Mutations in a nanobody directed at thioredoxin

The target was thioredoxin from Pseudomonadota.

Target sequence: MPLPNPILCVTDASFEEDVLRPPGILLLDFWAPWCAPCRLLAPLLEELAAEYAGGIRVAKINADANAAAVERLAVRSLPTLILWQDGVERERVLGLSNKSRLAAMLDRYLED

Starting nanobody, numbered sequentially along the chain: QVQLVESGGGSAQPGGSLRLSCAVSGSIFNIYIMGWFRQAPGKQRELVARIMLDDGEANYADSVKGRFTISRDNGWNTVYLQSNSLKPEDSAVYYCNVPLRRGGMILIPKYWGQGTQVTVSS

Modelled complex:
Amino acid sequence: MPLPNPILCVTDASFEEDVLRPPGILLLDFWAPWCAPCRLLAPLLEELAAEYAGGIRVAKINADANAAAVERLAVRSLPTLILWQDGVERERVLGLSNKSRLAAMLDRYLED
Amino acid sequence: QVQLVESGGGSAQPGGSLRLSCAVSGSIFNIYIMGWFRQAPGKQRELVARIMLDDGEANYADSVKGRFTISRDNGWNTVYLQSNSLKPEDSAVYYCNVPLRRGGMILIPKYWGQGTQVTVSS
């Protein structure tokens, strides 16, 4: 079986346990089903999750269904990617980005 | 800028109906989807229904499926929420709002109007 690194679905109810408490690097995608640029980003995130398995977790949170997280983090646009390290926000990427730029960002947080 | 004004709220008995209206004015270039939302006291605002303004495709929260219908008029300046078979748990302030498209991203609305109160007696 391939090494699993499925994209985690985060909700308002699970936010503390999924985003804030775990150690390590998490890339969190704020999206909505009707958001066309979000749909273009999704396959890039699948590729990154597979390529960074064991180093980075990838998660998504539906902004329509999870208003508390949107308000708490002041997310004002979709897609918004937030990179977390040990439960602390480090960077945001607003809008659609390409895979090379995202990979370069992730590499900065992976020490080897 | 786009302006949105909610109306049509009021009191209803369980099993009753109300028709909510969202009047839309201003520049529509950045609008492609509209949503109806609601917020009961002490609860987070939740999506109730949304409609694509170009083709009329609609989606609903599970809690209102089969009871509520979102629609738009032919002039594209009013969006309706027909709210049938009302229950006490439908009591809330109802808002309409639109995410705006800008520069390859979708802007989440920051400002909400006064909304329109729906009260369903228990």
């Amino acid at each position: 079986m391939p090494l699993p690194n499925p994209i985690l679905c985060v909700t308002d109810a699970s936010f503390e346990e999924d985003v804030l408490r775990p150690p390590g690097i998490l890339l969190l995608d704020f999206w909505a089903p009707w958001c066309a640029p979000c749909r273009l980003l999704a396959p890039l995130l699948e590729e990154l999750a597979a390529e960074y398995a064991g180093g980075i977790r990838v998660a998504k949170i539906n902004a329509d269904a999870n208003a508390a997280a949107v308000e708490r983090l002041a997310v004002r646009s979709l897609p918004t990617l937030i990179l977390w390290q040990d439960g602390v926000e480090r960077e945001r990427v607003l809008g659609l980005s390409n895979k090379s730029r995202l990979a370069a960002m992730l590499d900065r947080y992976l020490e080897d | 800028q786009v302006q949105l004004v909610e109306s049509g709220g009021g009191s209803a008995q369980p099993g009753g109906s109300l028709r909510l209206s969202c009047a839309v004015s201003g520049s529509i270039f950045n609008i492609y989807i509209m949503g109806w939302f609601r917020q009961a006291p002490g609860k987070q605002r939740e999506l109730v229904a949304r409609i694509m303004l170009d083709d009329g495709e609609a989606n609903y929260a599970d809690s209102v499926k089969g009871r509520f219908t979102i629609s738009r008029d032919n002039g594209w300046n009013t969006v309706y929420l027909q709210s049938n078979s009302l229950k006490p748990e439908d009591s809330a302030v109802y808002y309409c709002n639109v995410p705006l498209r800008r520069g390859g991203m979708i802007l989440i609305p920051k400002y909400w109007g006064q909304g329109t109160q729906v009260t369903v007696s228990s």

All structures were computed models of the complex, and all binding outcomes were predictions drawn from them, not measurements.

In trial 1, when alanine in place of Ile33 and arginine in place of Pro99 were applied to the binder, predicted binding went down. Ile33 in CDR1 and Pro99 in CDR3 had both rested against target Trp34, and the variant could not be placed reliably. Altering two nonpolar neighbors of that ring together may have loosened the fit around it.

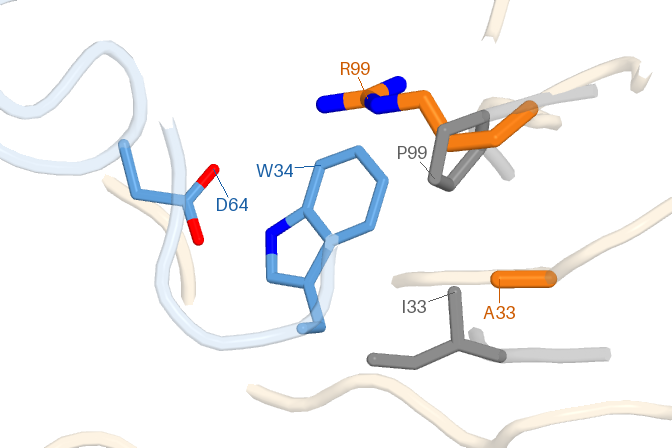
Arginine in place of Pro99 and alanine in place of Ile33, with old side chains gray, new ones orange and target Trp34 and Asp64 blue. Only one of the repeated predictions is pictured each time, with dashes for its possible hydrogen bonds; the text goes by what most predictions agree on, which may be fewer bonds.

In trial 2, with aspartate in place of Ile33 and tyrosine in place of Arg50, binding was expected to decrease relative to the starting design. Both original residues had touched target Trp34, and Arg50 in CDR2 had formed a salt bridge with target Asp64. No dependable pose emerged, plausibly because tyrosine could not supply the positive charge and aspartate suited the aromatic surface poorly.

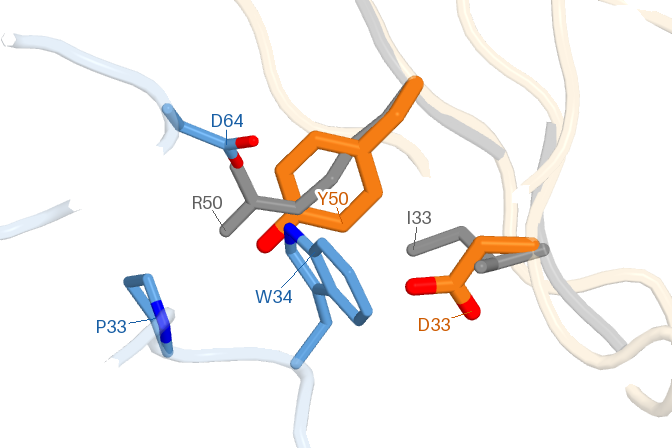
Tyrosine in place of Arg50 and aspartate in place of Ile33, overlaid on the earlier pose, with target Pro33, Trp34 and Asp64.

In trial 3, aspartate in place of Pro99 and valine in place of Ile108 were predicted to be detrimental to binding. Ile108 in CDR3 had lain along the target loop from Val75 to Leu78, hydrogen bonding backbone to backbone with Arg76. The variant's placement was uncertain, but a shorter side chain there and a charge beside target Trp34 could each have cost nonpolar contact.

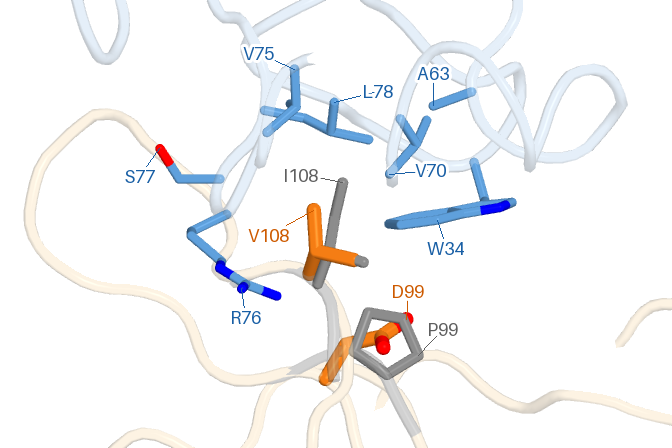
Valine in place of Ile108 and aspartate in place of Pro99, with target Trp34 and Val75 to Leu78.

Introduced in trial 4, aspartate in place of Gly104 and alanine in place of Ile106 were a setback for modeled binding. Within CDR3, Gly104 had only grazed the target, whereas Ile106 had fitted against target Trp34, Cys35 and Pro37 and shared a backbone hydrogen bond with Leu78. No convincing complex was obtained, perhaps because alanine was too small to fill that space.

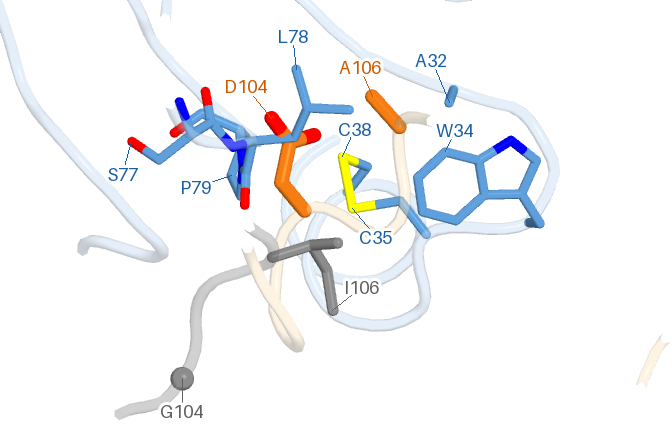
Alanine in place of Ile106 and aspartate in place of Gly104, overlaid on the earlier pose, with target Trp34, Cys35 and Leu78.

Carrying leucine in place of Ile108 and glutamate in place of Lys110, the binder of trial 5 was impaired in predicted binding. Lys110 in CDR3 had leaned on target Arg76 despite their like charges. Glutamate could in principle have attracted that arginine, but the variant had no reliable pose, and the contacts did not explain the loss.

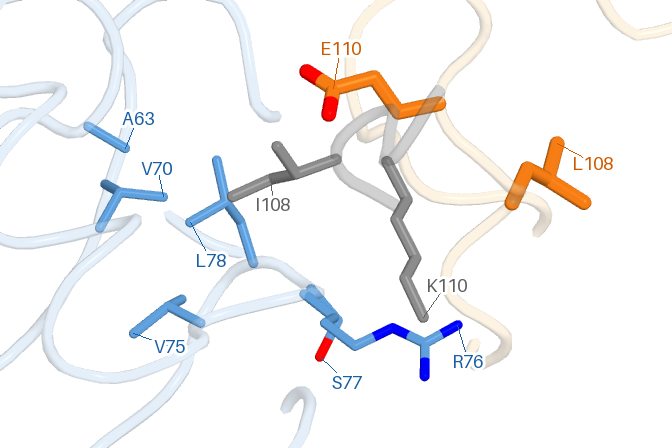
Leucine in place of Ile108 and glutamate in place of Lys110, overlaid on the earlier pose, with target Val75 to Leu78.

The finding of trial 6 was that tryptophan in place of Ile33 and leucine in place of Ile106 weakened the modeled interaction. Both isoleucines had contacted target Trp34, and the new arrangement remained unresolved. Extra bulk at binder position 33 or different branching at 106 may have spoiled the fit, although both stayed hydrophobic.

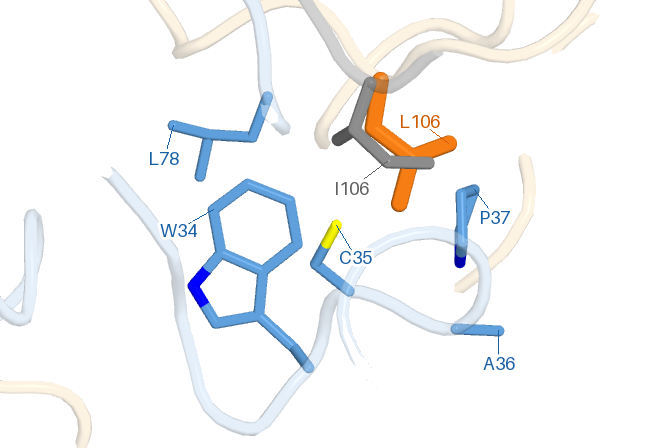
Leucine in place of Ile106, with target Trp34, Cys35, Pro37 and Leu78.

In trial 7, when lysine in place of Tyr32 and glutamate in place of Arg50 were applied, computed binding fell. Tyr32 in CDR1 had lain against target Trp34 and hydrogen bonded to its backbone. The variant could not be positioned with confidence, but in the old pose Glu50 would have faced target Asp64, probably exchanging attraction for repulsion.

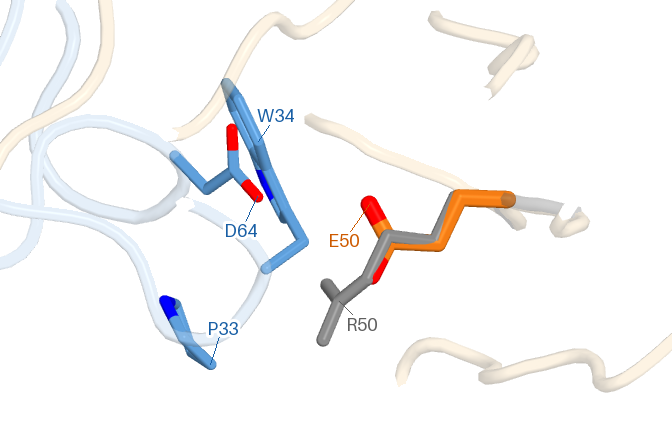
Glutamate in place of Arg50, overlaid on the earlier pose, with target Pro33, Trp34 and Asp64.

In trial 8, with histidine in place of Tyr32 and tyrosine in place of Lys110, binding was expected to decrease. The original residues had met target Trp34 and Arg76, respectively, and no trustworthy pose showed what replaced those contacts. The loss could not be assigned to either mutation, and the starting sequence remained the best design so far.

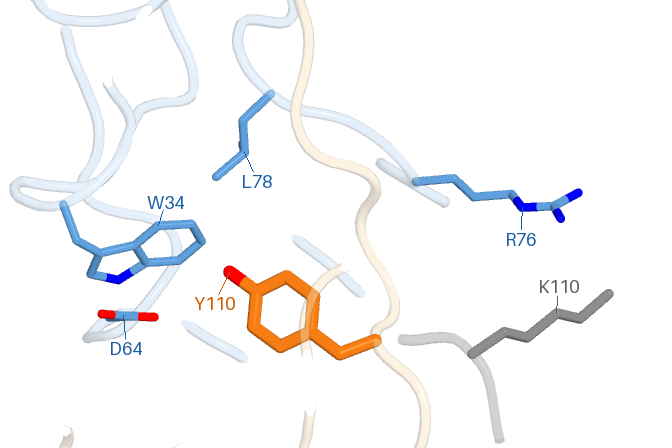
Tyrosine in place of Lys110, overlaid on the earlier pose, with target Trp34, Asp64, Arg76 and Leu78.

In trial 9, aspartate in place of Gly104 and leucine in place of Ile108 were predicted to be highly beneficial to binding. Where glycine had merely brushed the target, Asp104 settled against target Leu96 and made a backbone-to-backbone hydrogen bond with it. Leu108 preserved the contacts with target Val75 to Leu78. Aspartate, being less flexible than glycine, may have steadied CDR3. Each mutation had appeared in a losing pair, so either Ala106 and Glu110 had caused those losses or the present two worked only together. Both were carried forward.

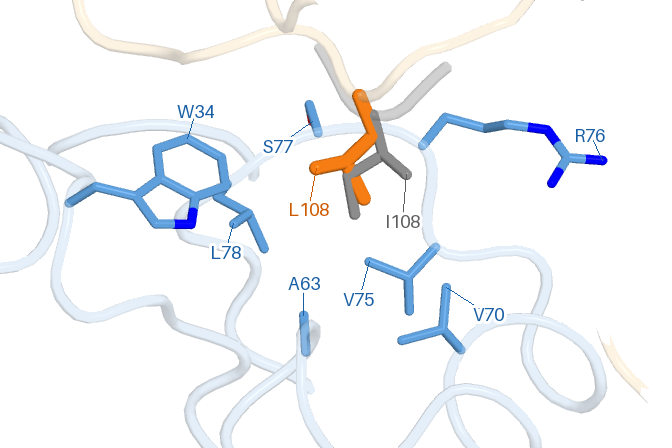
Leucine in place of Ile108, with target Trp34 and Val75 to Leu78.

Introduced in trial 10, tryptophan in place of Arg50 and leucine in place of Met105 were a large setback for predicted binding. Arg50 had paired with target Asp64, and Met105 in CDR3 had covered target Ser77, Leu94 and Gly95. No reliable pose remained. Loss of the salt bridge was a plausible cause, though the effect of leucine was not isolated.

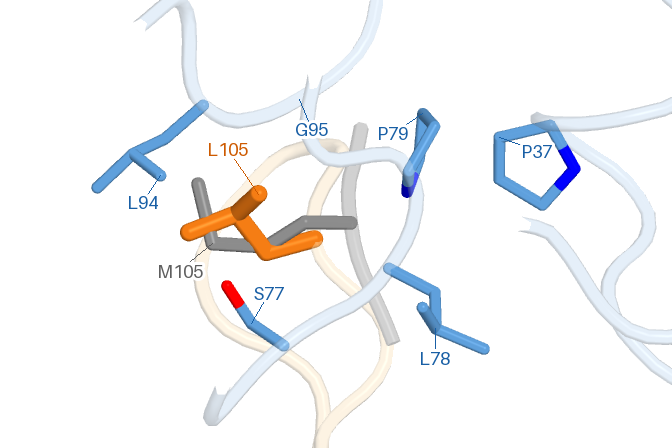
Leucine in place of Met105, with target Ser77, Leu94 and Gly95.

Carrying arginine in place of Pro99 and serine in place of Leu107, the binder of trial 11 was greatly impaired in modeled binding relative to the best design so far. Pro99 had adjoined target Trp34, while Leu107 had scarcely reached target Arg76 and Ser77. The complex became uncertain, possibly because these residues had helped to hold CDR3 in shape.

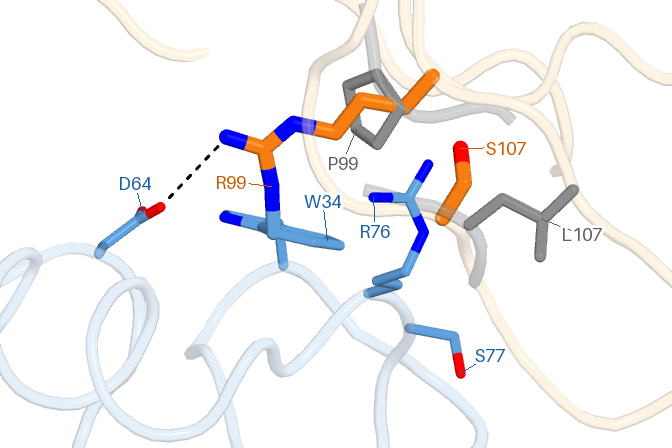
Arginine in place of Pro99 and serine in place of Leu107, with target Trp34, Asp64, Arg76 and Ser77.

Trial 12 showed that alanine in place of Asp54 and arginine in place of Pro99 weakened the predicted interaction. Position 54 in CDR2 made no lasting target contact before or after. Arg99 still touched target Trp34 and added a salt bridge to target Asp64, while binder Leu47 and Arg50 stopped packing against that aspartate. Binder Asp104 and Leu108 gained contacts with target Leu96 and Trp34, respectively. These additions may not have made up for the rigidity of proline.

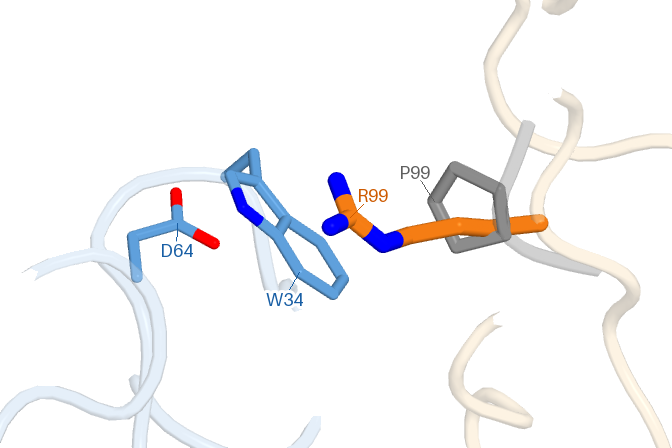
Arginine in place of Pro99, with target Trp34 and Asp64.

In trial 13, when alanine in place of Ile33 and phenylalanine in place of Leu108 were applied, predicted binding went down. Ala33 lost the contact with target Trp34. Phe108 reached that tryptophan and kept the backbone bond to target Arg76, but gave up Val75 and Ser77. Alanine was probably too short, and the flat ring may have followed the target loop less closely than leucine.

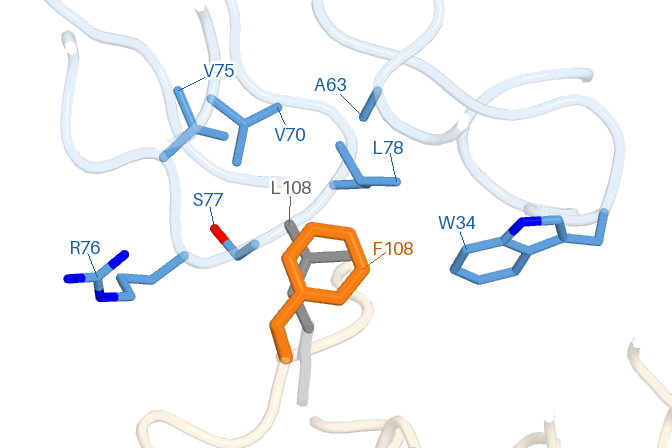
Phenylalanine in place of Leu108, with target Trp34 and Val75 to Leu78.

In trial 14, with leucine in place of Arg50 and asparagine in place of Ile106, binding was expected to decrease sharply. The mutations removed the charge that had paired with target Asp64 and put a polar amide where isoleucine had met target Trp34, Cys35 and Pro37. Either could have accounted for the absence of a credible pose.

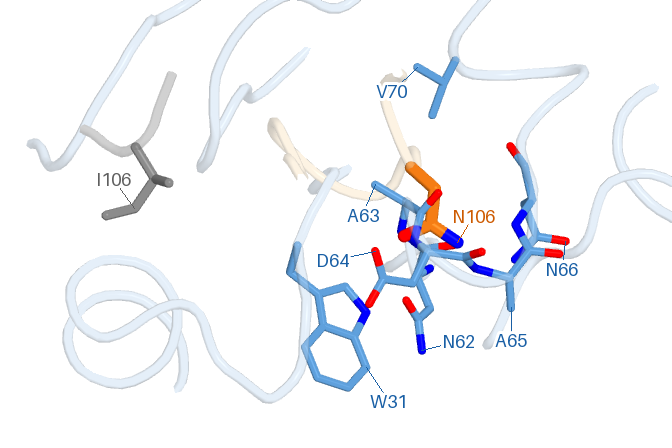
Asparagine in place of Ile106, overlaid on the earlier pose, with target Trp31, Asn62 to Asn66 and Val70.

In trial 15, histidine in place of Arg50 and proline in place of Leu108 were predicted to be severely detrimental to binding. The variant's position was poorly defined. Histidine, shorter and mostly uncharged, was unlikely to sustain the salt bridge to target Asp64, and proline, lacking an amide hydrogen, may have disrupted the backbone pairing with target Arg76.

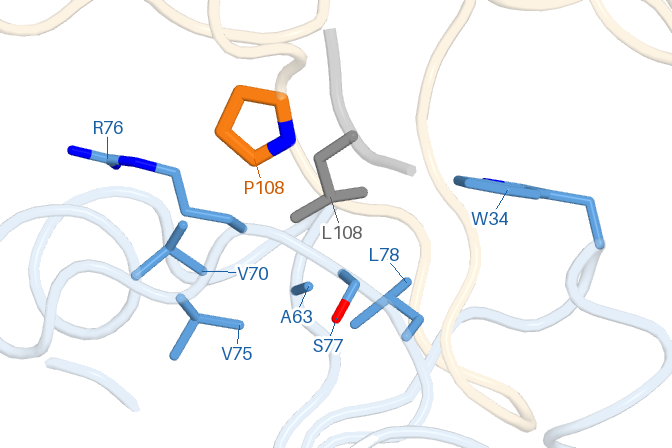
Proline in place of Leu108, overlaid on the earlier pose, with target Trp34 and Val75 to Leu78.

Introduced in trial 16, asparagine in place of Ile33 and tryptophan in place of Met105 were a setback for computed binding. Asn33 still met target Trp34, and Trp105 kept target Leu94 and Gly95 but lost Ser77. Binder Arg50 also ceased to pack against target Asp64. A polar group at 33 or a bulky ring at 105 may have matched these surfaces less well.

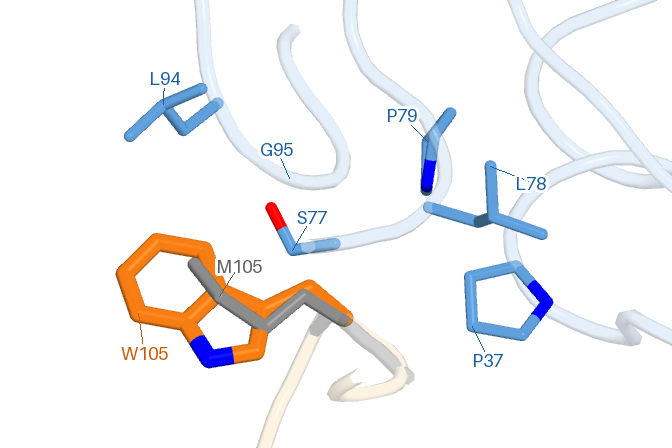
Tryptophan in place of Met105, with target Ser77, Leu94 and Gly95.

Carrying glutamine in place of Asp104 and tyrosine in place of Leu108, the binder of trial 17 was strongly impaired in predicted binding. The replaced residues had held target Leu96 and Val75 to Leu78, respectively, and no dependable complex was found. As with phenylalanine, a ring at 108 may have fitted poorly, although glutamine could also have contributed.

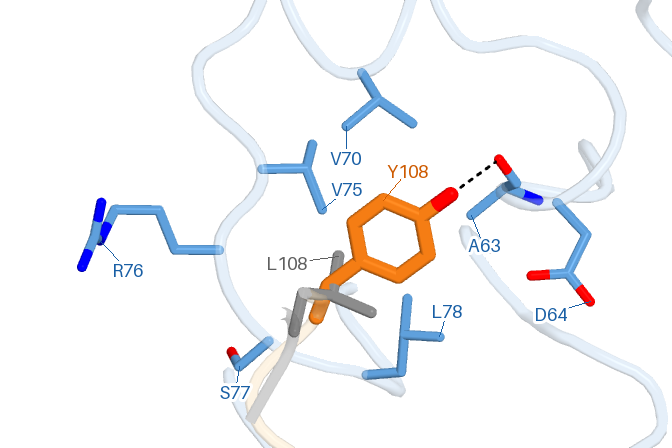
Tyrosine in place of Leu108, with target Val70 and Val75 to Leu78.

The finding of trial 18 was that serine in place of Phe29 and isoleucine in place of Met105 strengthened the modeled interaction. Position 29 in CDR1 had no consistent target contact in either form, and Ile105 covered target Ser77, Leu94 and Gly95 as methionine had. Binder Lys110 regained its contact with target Arg76, while Arg50 lost packing against target Asp64 but kept the salt bridge. The less flexible isoleucine may have helped, but the contacts did not single out either mutation. Both were retained.

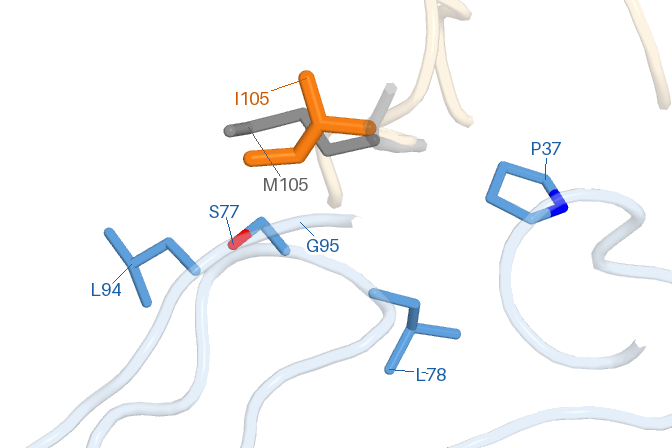
Isoleucine in place of Met105, with target Ser77, Leu94 and Gly95.

The best design overall thus carried Ser29, Asp104, Ile105 and Leu108. Its predicted binding was far better than that of the starting nanobody, and its interface was modeled with moderate confidence.

Final sequence: QVQLVESGGGSAQPGGSLRLSCAVSGSISNIYIMGWFRQAPGKQRELVARIMLDDGEANYADSVKGRFTISRDNGWNTVYLQSNSLKPEDSAVYYCNVPLRRGDIILLPKYWGQGTQVTVSS

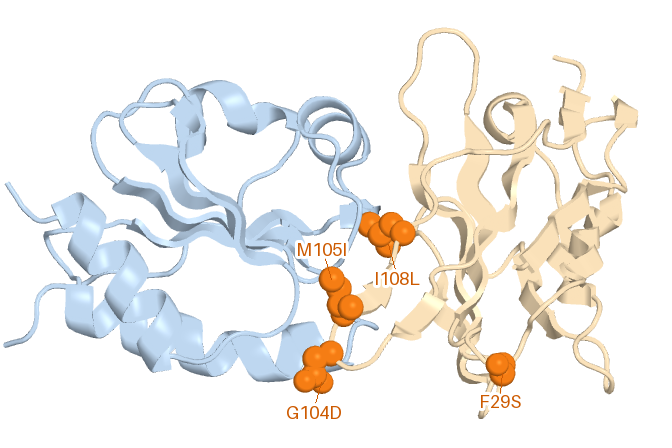
The final complex, with the target pale blue, the binder pale orange and the side chains that differ from the start as orange spheres.

Taken together, the predictions favored a binder that surrounded target Trp34 with aromatic Tyr32, nonpolar Ile33, Pro99 and Ile106, and an Arg50 that also paired with target Asp64. They favored CDR3 backbone hydrogen bonds from positions 104, 106 and 108 to target Leu96, Leu78 and Arg76, respectively, with aspartate at 104 and branched aliphatic side chains alongside it: isoleucine at 105 and 106 and leucine at 108. Binder Lys110 stayed against target Arg76 despite its charge. In the framework, Gln44 and Leu47 touched target Ala68 and Asp64, and Arg45 formed a salt bridge with target Glu71.

Because mutations came in pairs, preferences at single positions remained inferences. With that limit, the predictions disfavored replacing binder Tyr32, Arg50, Pro99 or Lys110, exchanging Ile33 or Ile106 for smaller, polar or differently shaped residues, and placing aromatic rings at 105 or 108 or proline at 108.